# Mutating a minibinder against a YozE SAM-like domain

The target is a YozE SAM-like domain-containing protein, and this sequence may be just one domain of it: MGYTIGYKEVIKLKKTPALSFYEWLVLFRGVDRPIGDLAQDALRDPDFPKHKNFEEIRDHLQAKHASQEALKTLDDSYVYYKLDELL

The starting binder is an 85-residue minibinder with three helices: MEEEEEIKEIIAALNALIEKLLEYIIEYRGGGEEEKYEEVVEELRKIREEVENIGDEEEWPRDLGEVIDEVFSIARELLRRRRRQ

Structure prediction before any mutation:
Amino acid sequence: MGYTIGYKEVIKLKKTPALSFYEWLVLFRGVDRPIGDLAQDALRDPDFPKHKNFEEIRDHLQAKHASQEALKTLDDSYVYYKLDELL
Amino acid sequence: MEEEEEIKEIIAALNALIEKLLEYIIEYRGGGEEEKYEEVVEELRKIREEVENIGDEEEWPRDLGEVIDEVFSIARELLRRRRRQ
């Protein structure tokens, strides 16, 4: 079952989810910046909720007493991750 | 070795983000706002060239963190402009 586009209607159909937020975040693990520190923390956390939504991930970090800097980095990283949706 | 592989993964992530930013601007320019984004497009193209050269070059023209800072700064500016629309 598909949909027919009688003319190229690319604007609304270009959204393509490729990676989860966790998968995207850990790509930065080697960068000497706050996002890299966060990525390392996520990799080292065996309980990190890899498949949960952002709110649940943020709650997890808060429950683990993440610093204010780490939470700010998390919030910023999610903005960059979902940039396609925000534009 | 391991550093090379990590750099390639970061390059892939940066390229993906740069392409998303360029795609947005190209689609938006179809609406006739080319002048607003001309400087941003040029800046993104230069960054893309720098990122592409990392895999083929021995030296990195800027710190990788600086490139990431710049891309994120552009992303935040574009979001700011969109919010005003």

The site includes target helix residues L27, F28 and I35, a loop from R29 to R33, and the C-terminal stretch from D76 to L87. The binder faces it with helices 1 and 3. Every structure and every change in binding here is predicted, not measured.

## Trial 1: L22I+V40L

Against the starting design, the L22I+V40L variant wins on predicted affinity, and both mutations are kept. Binder positions 22 (helix 1) and 40 (helix 2) make no lasting contact with the target, before or after. The swaps might adjust the binder's own packing, but the interface offers no explanation.

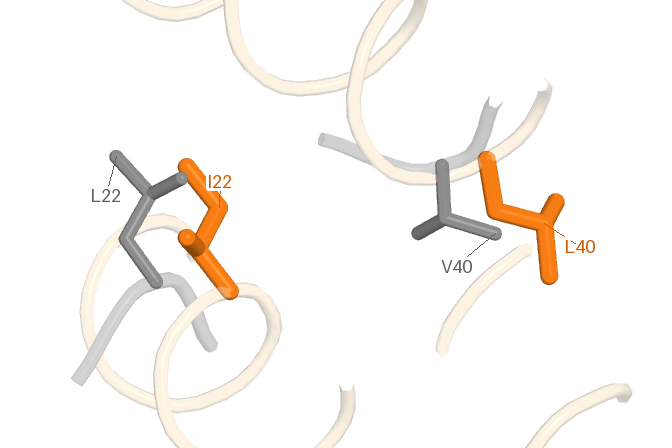
L22I+V40L, with old side chains gray and new ones orange; target residues, blue in these close-ups, are too distant to appear. Only one of the repeated predictions is pictured each time, with dashes for its possible hydrogen bonds; some don't hold up in repeat predictions, and the text doesn't count them.

## Trial 2: I10A

What I10A produces is tighter predicted binding, so it carries forward. In helix 1, isoleucine rests against target F28. Alanine gives that up but makes a backbone-to-backbone hydrogen bond with target L27. Binder A13 now lies against target L27 and F28, and binder E6 reaches target G30. The smaller side chain probably lets the helix settle closer.

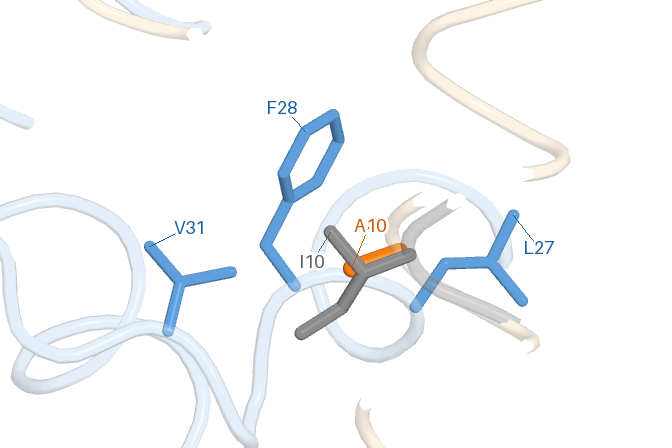
I10A beside target L27, F28 and V31.

## Trial 3: E9T+L21M

E9T+L21M is predicted to bind more tightly than the best design so far, and both mutations stay. Both are in helix 1. Binder E9 touches target L27 and forms a salt bridge with target R29. Threonine keeps the L27 contact and trades the bridge for a hydrogen bond to the L27 backbone, which suits a short polar side chain.

Binder M21 meets target L83 just as leucine does. Elsewhere, binder A75 picks up target Y80, and binder E6 loses its own bridge to target R29. Those bridges look dispensable, though neither mutation can be credited alone.

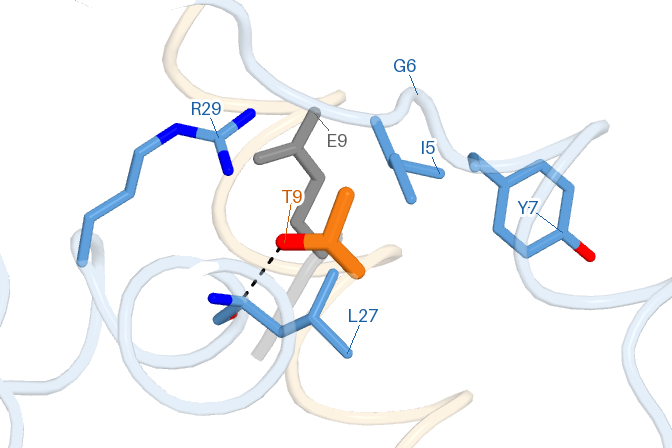
E9T with target L27, R29 and nearby I5, G6 and Y7.

## Trial 4: L78V+R82I

The model says L78V+R82I greatly weakens the interface, so the pair is dropped. Near the end of helix 3, binder L78 grazes target L87, while binder R82 lies against that residue and hydrogen-bonds to its backbone. Neither shorter replacement holds on to the target. Binder A75 also loses target Y80 and L83, and the T9 hydrogen bond goes. Lost reach at this end may loosen the whole fit.

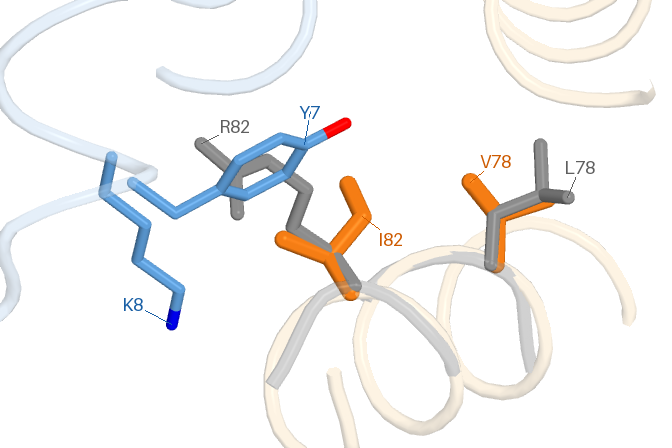
L78V+R82I near target Y7 and K8, with the old binder overlaid on the new pose.

## Trial 5: E33P

With E33P, predicted affinity decreases, and glutamate stays. This binder loop position is clear of the target with either residue. Proline restricts the backbone and might suit the turn poorly, but no contact accounts for the result.

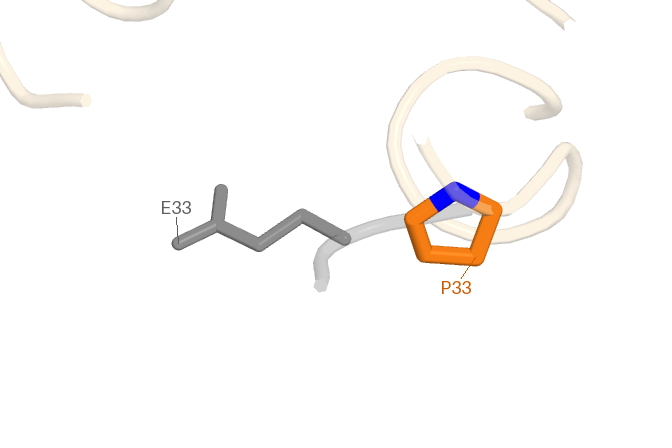
E33P, with the old binder overlaid on the new pose and no target residue in range.

## Trial 6: I7F+F72A

Against the best design so far, I7F+F72A loses heavily on predicted affinity and is discarded. Binder I7, in helix 1, only brushes target G30. Binder F72, in helix 3, sits among target F28, I35 and Y80. The variant cannot be placed reliably, so its contacts are unknown. Removing a ring from that hydrophobic cluster is a plausible cause, although added bulk at position 7 could contribute.

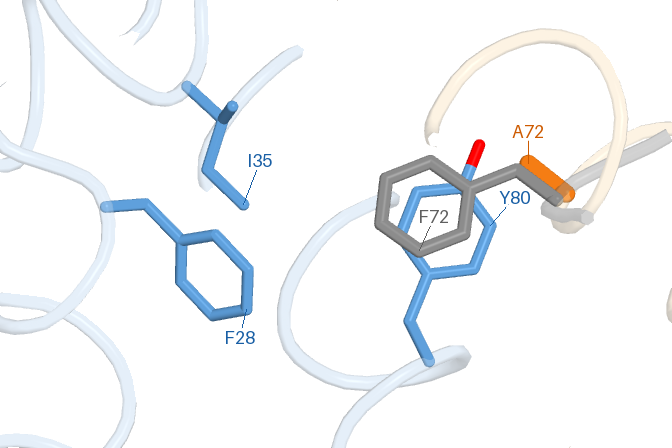
F72A with target F28, I35 and Y80.

## Trial 7: E5Q+K20N+E66R+F72L

What E5Q+K20N+E66R+F72L produces is much weaker predicted binding, and none of it is kept. Beforehand, binder E5 and E66 skim target R29 and R33 respectively, and binder K20 leans on target D84. Again there is no trustworthy model of the complex. Leucine may not fill the space of binder F72, but the other three mutations also remove favorable charge pairings.

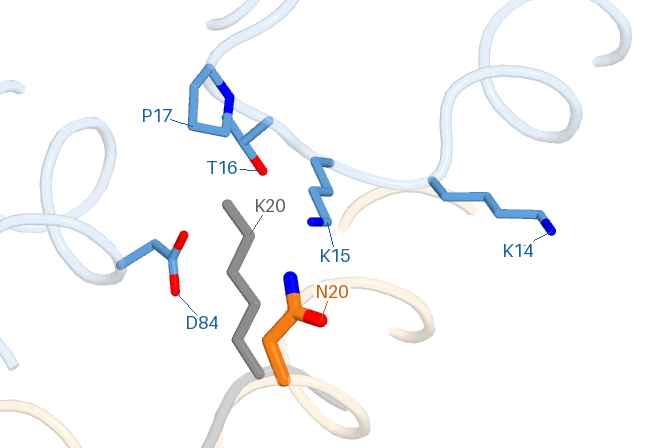
K20N near target K14, P17 and D84, with the variant overlaid on the earlier pose.

## Trial 8: G30A+L79S

G30A+L79S is predicted to be far looser than the best design so far, and is set aside. Binder loop position 30 stays off the target. Binder L79, in helix 3, nestles against target L83, L86 and L87, whereas the small, polar serine just grazes target V79.

Binder L17 and A75 lose target L83, and the T9 hydrogen bond disappears. New contacts from binder E19 to target K14 (a salt bridge) and binder K20 to target L87 apparently don't compensate.

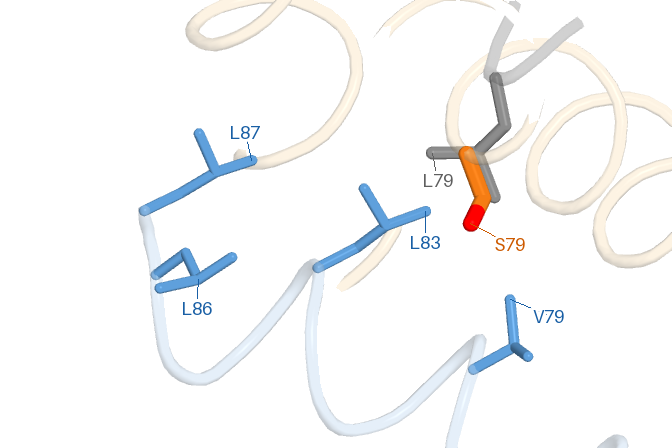
L79S facing target V79, L83, L86 and L87.

## Trial 9: E2R+K36R+R80D

The model says E2R+K36R+R80D strengthens the interface, and all three carry forward. These binder positions lie at the N-terminus, in helix 2 and in helix 3, and none engages the target steadily before or after. The gain is a salt bridge from binder R76 to target D76, also seen in the starting design. Altered surface charge may favor that pairing, but the link is indirect.

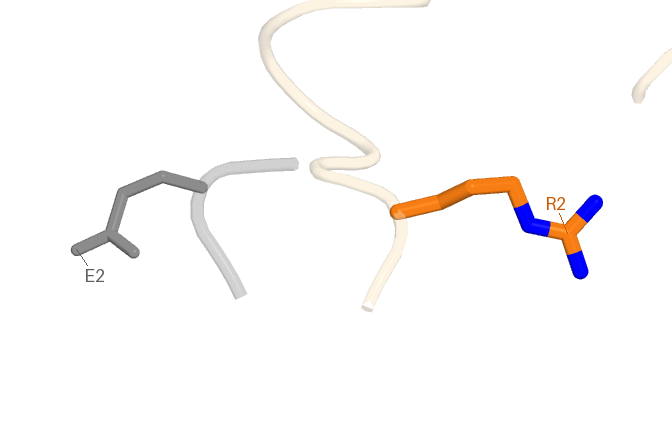
E2R, with the old binder overlaid on the new pose and no target residue nearby.

## Trial 10: G31K

With G31K, predicted affinity roughly holds, and the design keeps glycine. Neither residue in this binder loop reaches the target, which fits a position with room for a long, charged side chain.

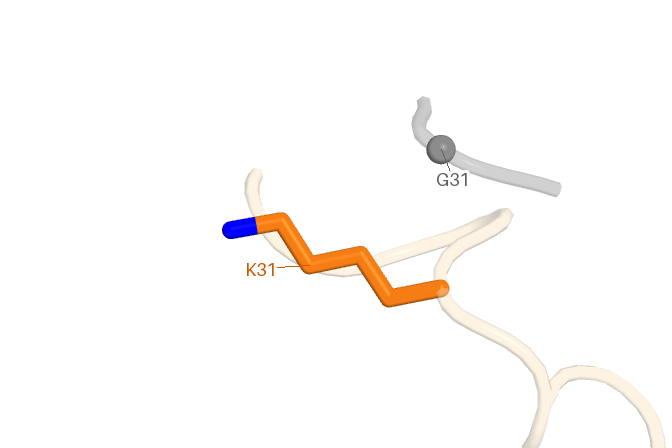
G31K, with the old binder overlaid on the new pose and no target residue close enough to draw.

## Trial 11: L79S

Against the best design so far, L79S alone loses badly on predicted affinity, so leucine stays. Serine replaces contacts with three target leucines by glancing ones with target V79 and L83. Binder K20 gains target L87, and binder Y24 and R82 gain target L86. However, binder A75 loses target L83, binder E6 loses target G30, and the T9 hydrogen bond breaks. With these neighbors, the leucine's hydrophobic bulk appears to steady the whole interface.

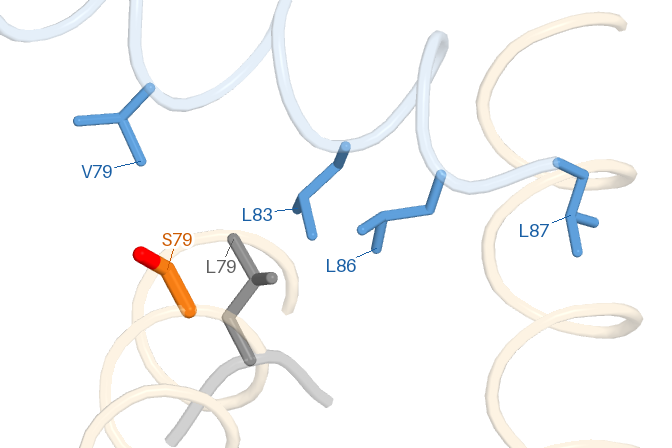
L79S with target V79, L83, L86 and L87.

## Trial 12: E5D

What E5D produces is essentially unaltered predicted binding, and it isn't adopted. Glutamate in helix 1 only brushes target R29, and the shorter aspartate falls out of reach. That marginal contact seems to be worth little.

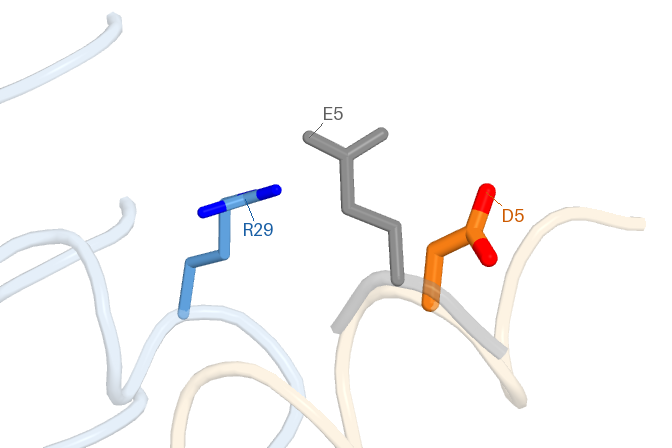
E5D beside target R29.

## Trial 13: N15W+L79I

N15W+L79I is predicted to be about level with the best design so far, which stays unchanged. Binder position 15, in helix 1, is off the interface either way. Binder I79 keeps target L83 and L86 but misses L87. The binder also sits differently, and its A12 leaves target V10. Isoleucine seems to preserve enough hydrophobic contact to stand in for leucine.

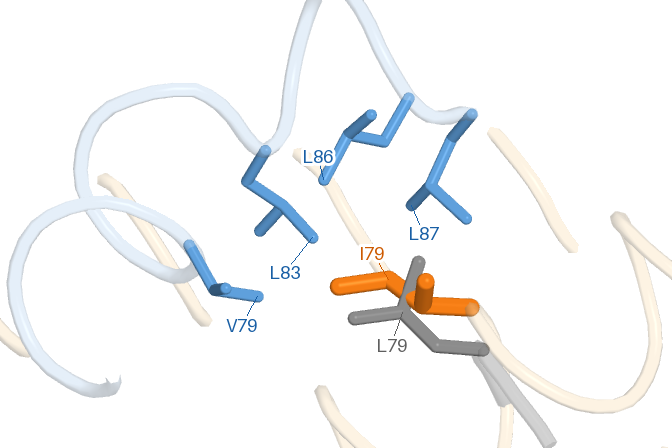
L79I facing target V79, L83, L86 and L87.

## Trial 14: T9M+L17F

The model says T9M+L17F sharply weakens the interface, and both are dropped. Binder M9 still touches target L27 but has no hydroxyl to bond with its backbone. Farther along helix 1, F17 keeps leucine's contact with target L83 and adds target D84.

Binder K20 shifts to the target D84 backbone and L87, while binder M21 loses target L83 and binder E6 loses target G30. Two larger side chains may crowd this face, though their effects can't be separated.

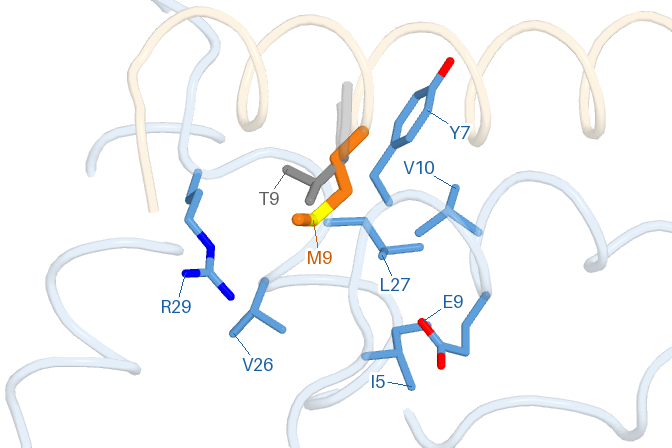
T9M among target residues including Y7, V26, L27 and R29.

## Trial 15: A13L+K20L+L64F+F72E

With A13L+K20L+L64F+F72E, predicted affinity falls steeply, and nothing is kept. Beforehand, binder A13 fits against target L27 and F28, binder K20 forms a salt bridge with target D84, and binder L64 grazes target V31. The variant has no dependable placement. Putting a charge in place of binder F72, among hydrophobic target residues, is a likely problem, but so are crowding at position 13 and the lost bridge.

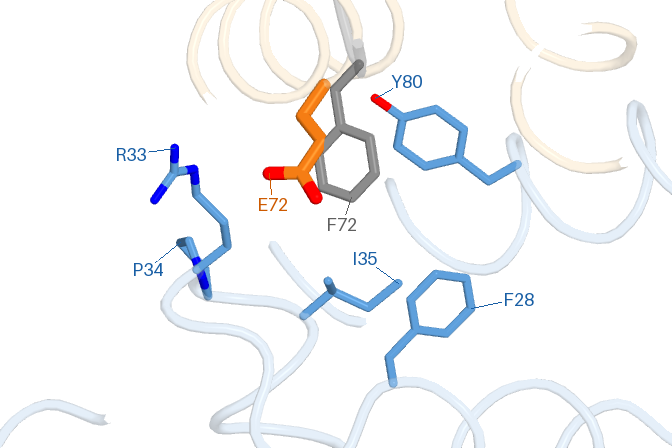
F72E with target F28, R33, P34, I35 and Y80.

## Trial 16: E5S+E6R+A16L+R76K

Against the best design so far, E5S+E6R+A16L+R76K loses on predicted affinity and is left behind. In helix 1, S5 grazes target Y7 instead of R29, and L16 trades a faint touch on target K14 for contact with target L13. Binder E6 lies against target R29 and G30; arginine there bonds to the R29 backbone but brings two positive charges together.

In helix 3, binder R76 bridges to target D76 and hydrogen-bonds to target Y80. Lysine does neither and ends up near the positive target K72. Binder T9 and A10 also lose their hydrogen bonds to target L27. Repulsion and lost bonds probably outweigh the scattered new contacts.

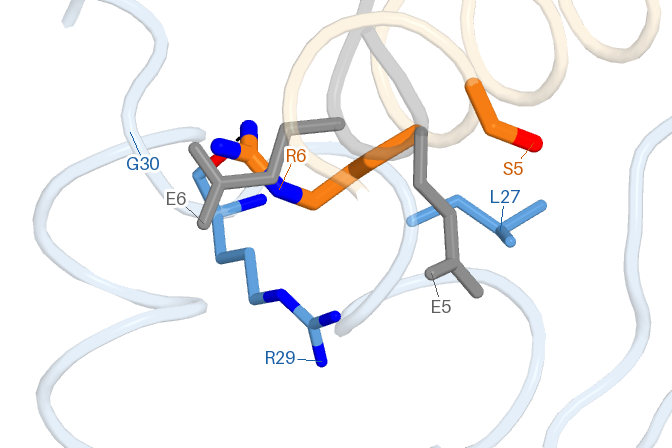
E5S+E6R near target L27, R29 and G30.

## Trial 17: A16S+E19I

What A16S+E19I produces is far weaker predicted binding, so neither is retained. In helix 1, position 16 skims target K14 with either residue, and position 19 has no lasting contact. Yet binder E6 loses target G30, binder A75 loses target L83, and the T9 hydrogen bond goes. The contacts at the mutated positions don't explain such a large drop.

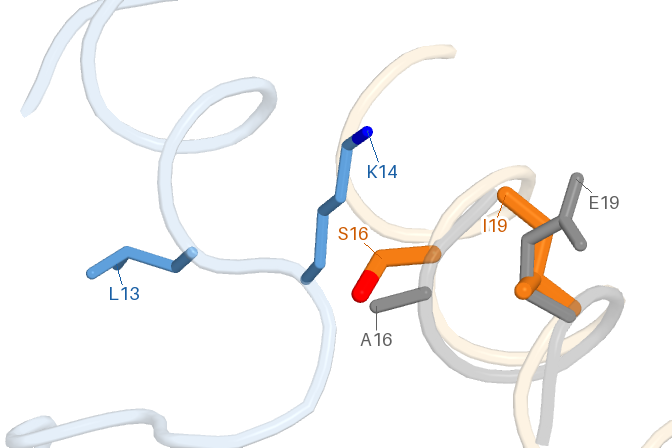
A16S+E19I near target L13 and K14.

## Trial 18: A16S+I68A+L79S+R82I

A16S+I68A+L79S+R82I is predicted to bind more tightly than the best design so far, and replaces it. Binder S16 leaves target K14. In helix 3, A68 gives up isoleucine's hold on target F28 and V31, keeping only a light touch on V31. Binder S79 again just grazes target V79 and L83, while I82 meets target L86 where arginine meets L87.

The binder settles into a different position. Its L17 gains target D84, and its K20 gains the target D84 backbone and L87. The T9 hydrogen bond goes, as do the contacts of binder E6 with target G30 and binder A12 with target V10.

Three of these mutations appear in earlier variants that score much worse. Trimming binder I68 may allow a fit that accommodates them, but I68A is never tested alone.

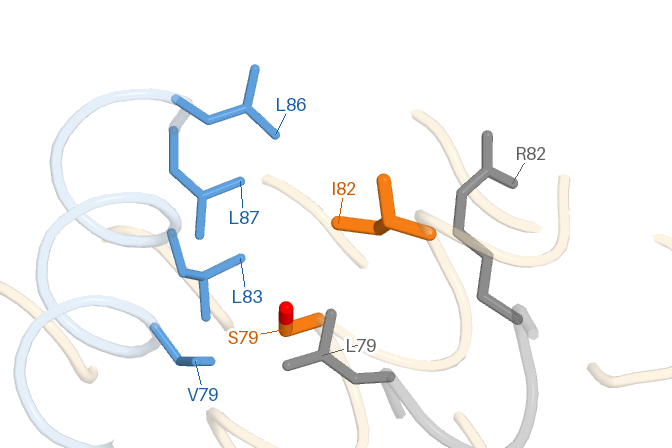
L79S+R82I with target V79, L83, L86 and L87.

## The resulting design

The trial 18 variant is the best overall, with a confidently modelled interface and much stronger predicted binding than the start: MREEEEIKTAIAALNSLIEKMIEYIIEYRGGGEEERYEELVEELRKIREEVENIGDEEEWPRDLGEVADEVFSIARELSDRIRRQ

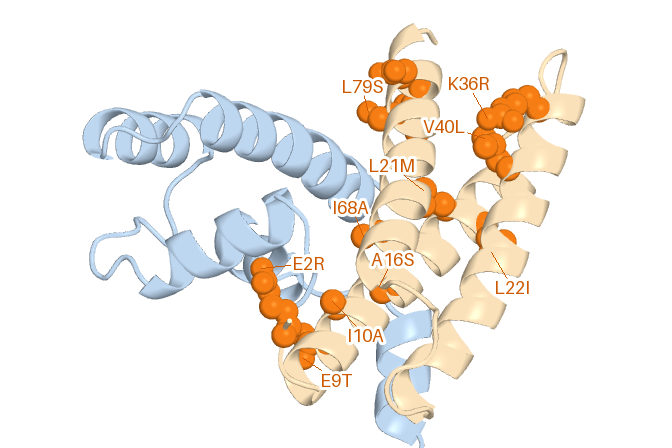
The final complex, with the target pale blue, the binder pale orange and side chains that differ from the start as orange spheres.

## What this target wants from a binder

The predictions favor an aromatic anchor at binder position 72, where phenylalanine finally contacts target W24, F28, I35 and Y80. Every variant replacing it fares far worse, though each carries other mutations too. Beside target L27 and F28, they favor small residues on helix 1: T9, A10 and A13, with A10 supported by a single mutation.

Around the anchor, the preferred design pairs opposite charges: binder D69 with target R33, binder R76 with target D76, and binder K20 with target D84. Binder R2 also ends up bridging to target D37 and bonding to the backbone of target R29 and V31.

Target L83, L86 and L87 appear to want hydrophobic cover. Binder L79 supplies much of it in the earlier fit, and M21, Y24, L78 and I82 share the job in the final one.

The predictions argue against shrinking or charging binder position 72, adding bulk at positions 9 and 17 together, and placing positive side chains beside target R29 and K72 at the cost of the R76 bonds. They also disfavor proline at binder position 33, and serine at 79 unless other mutations reshape the fit.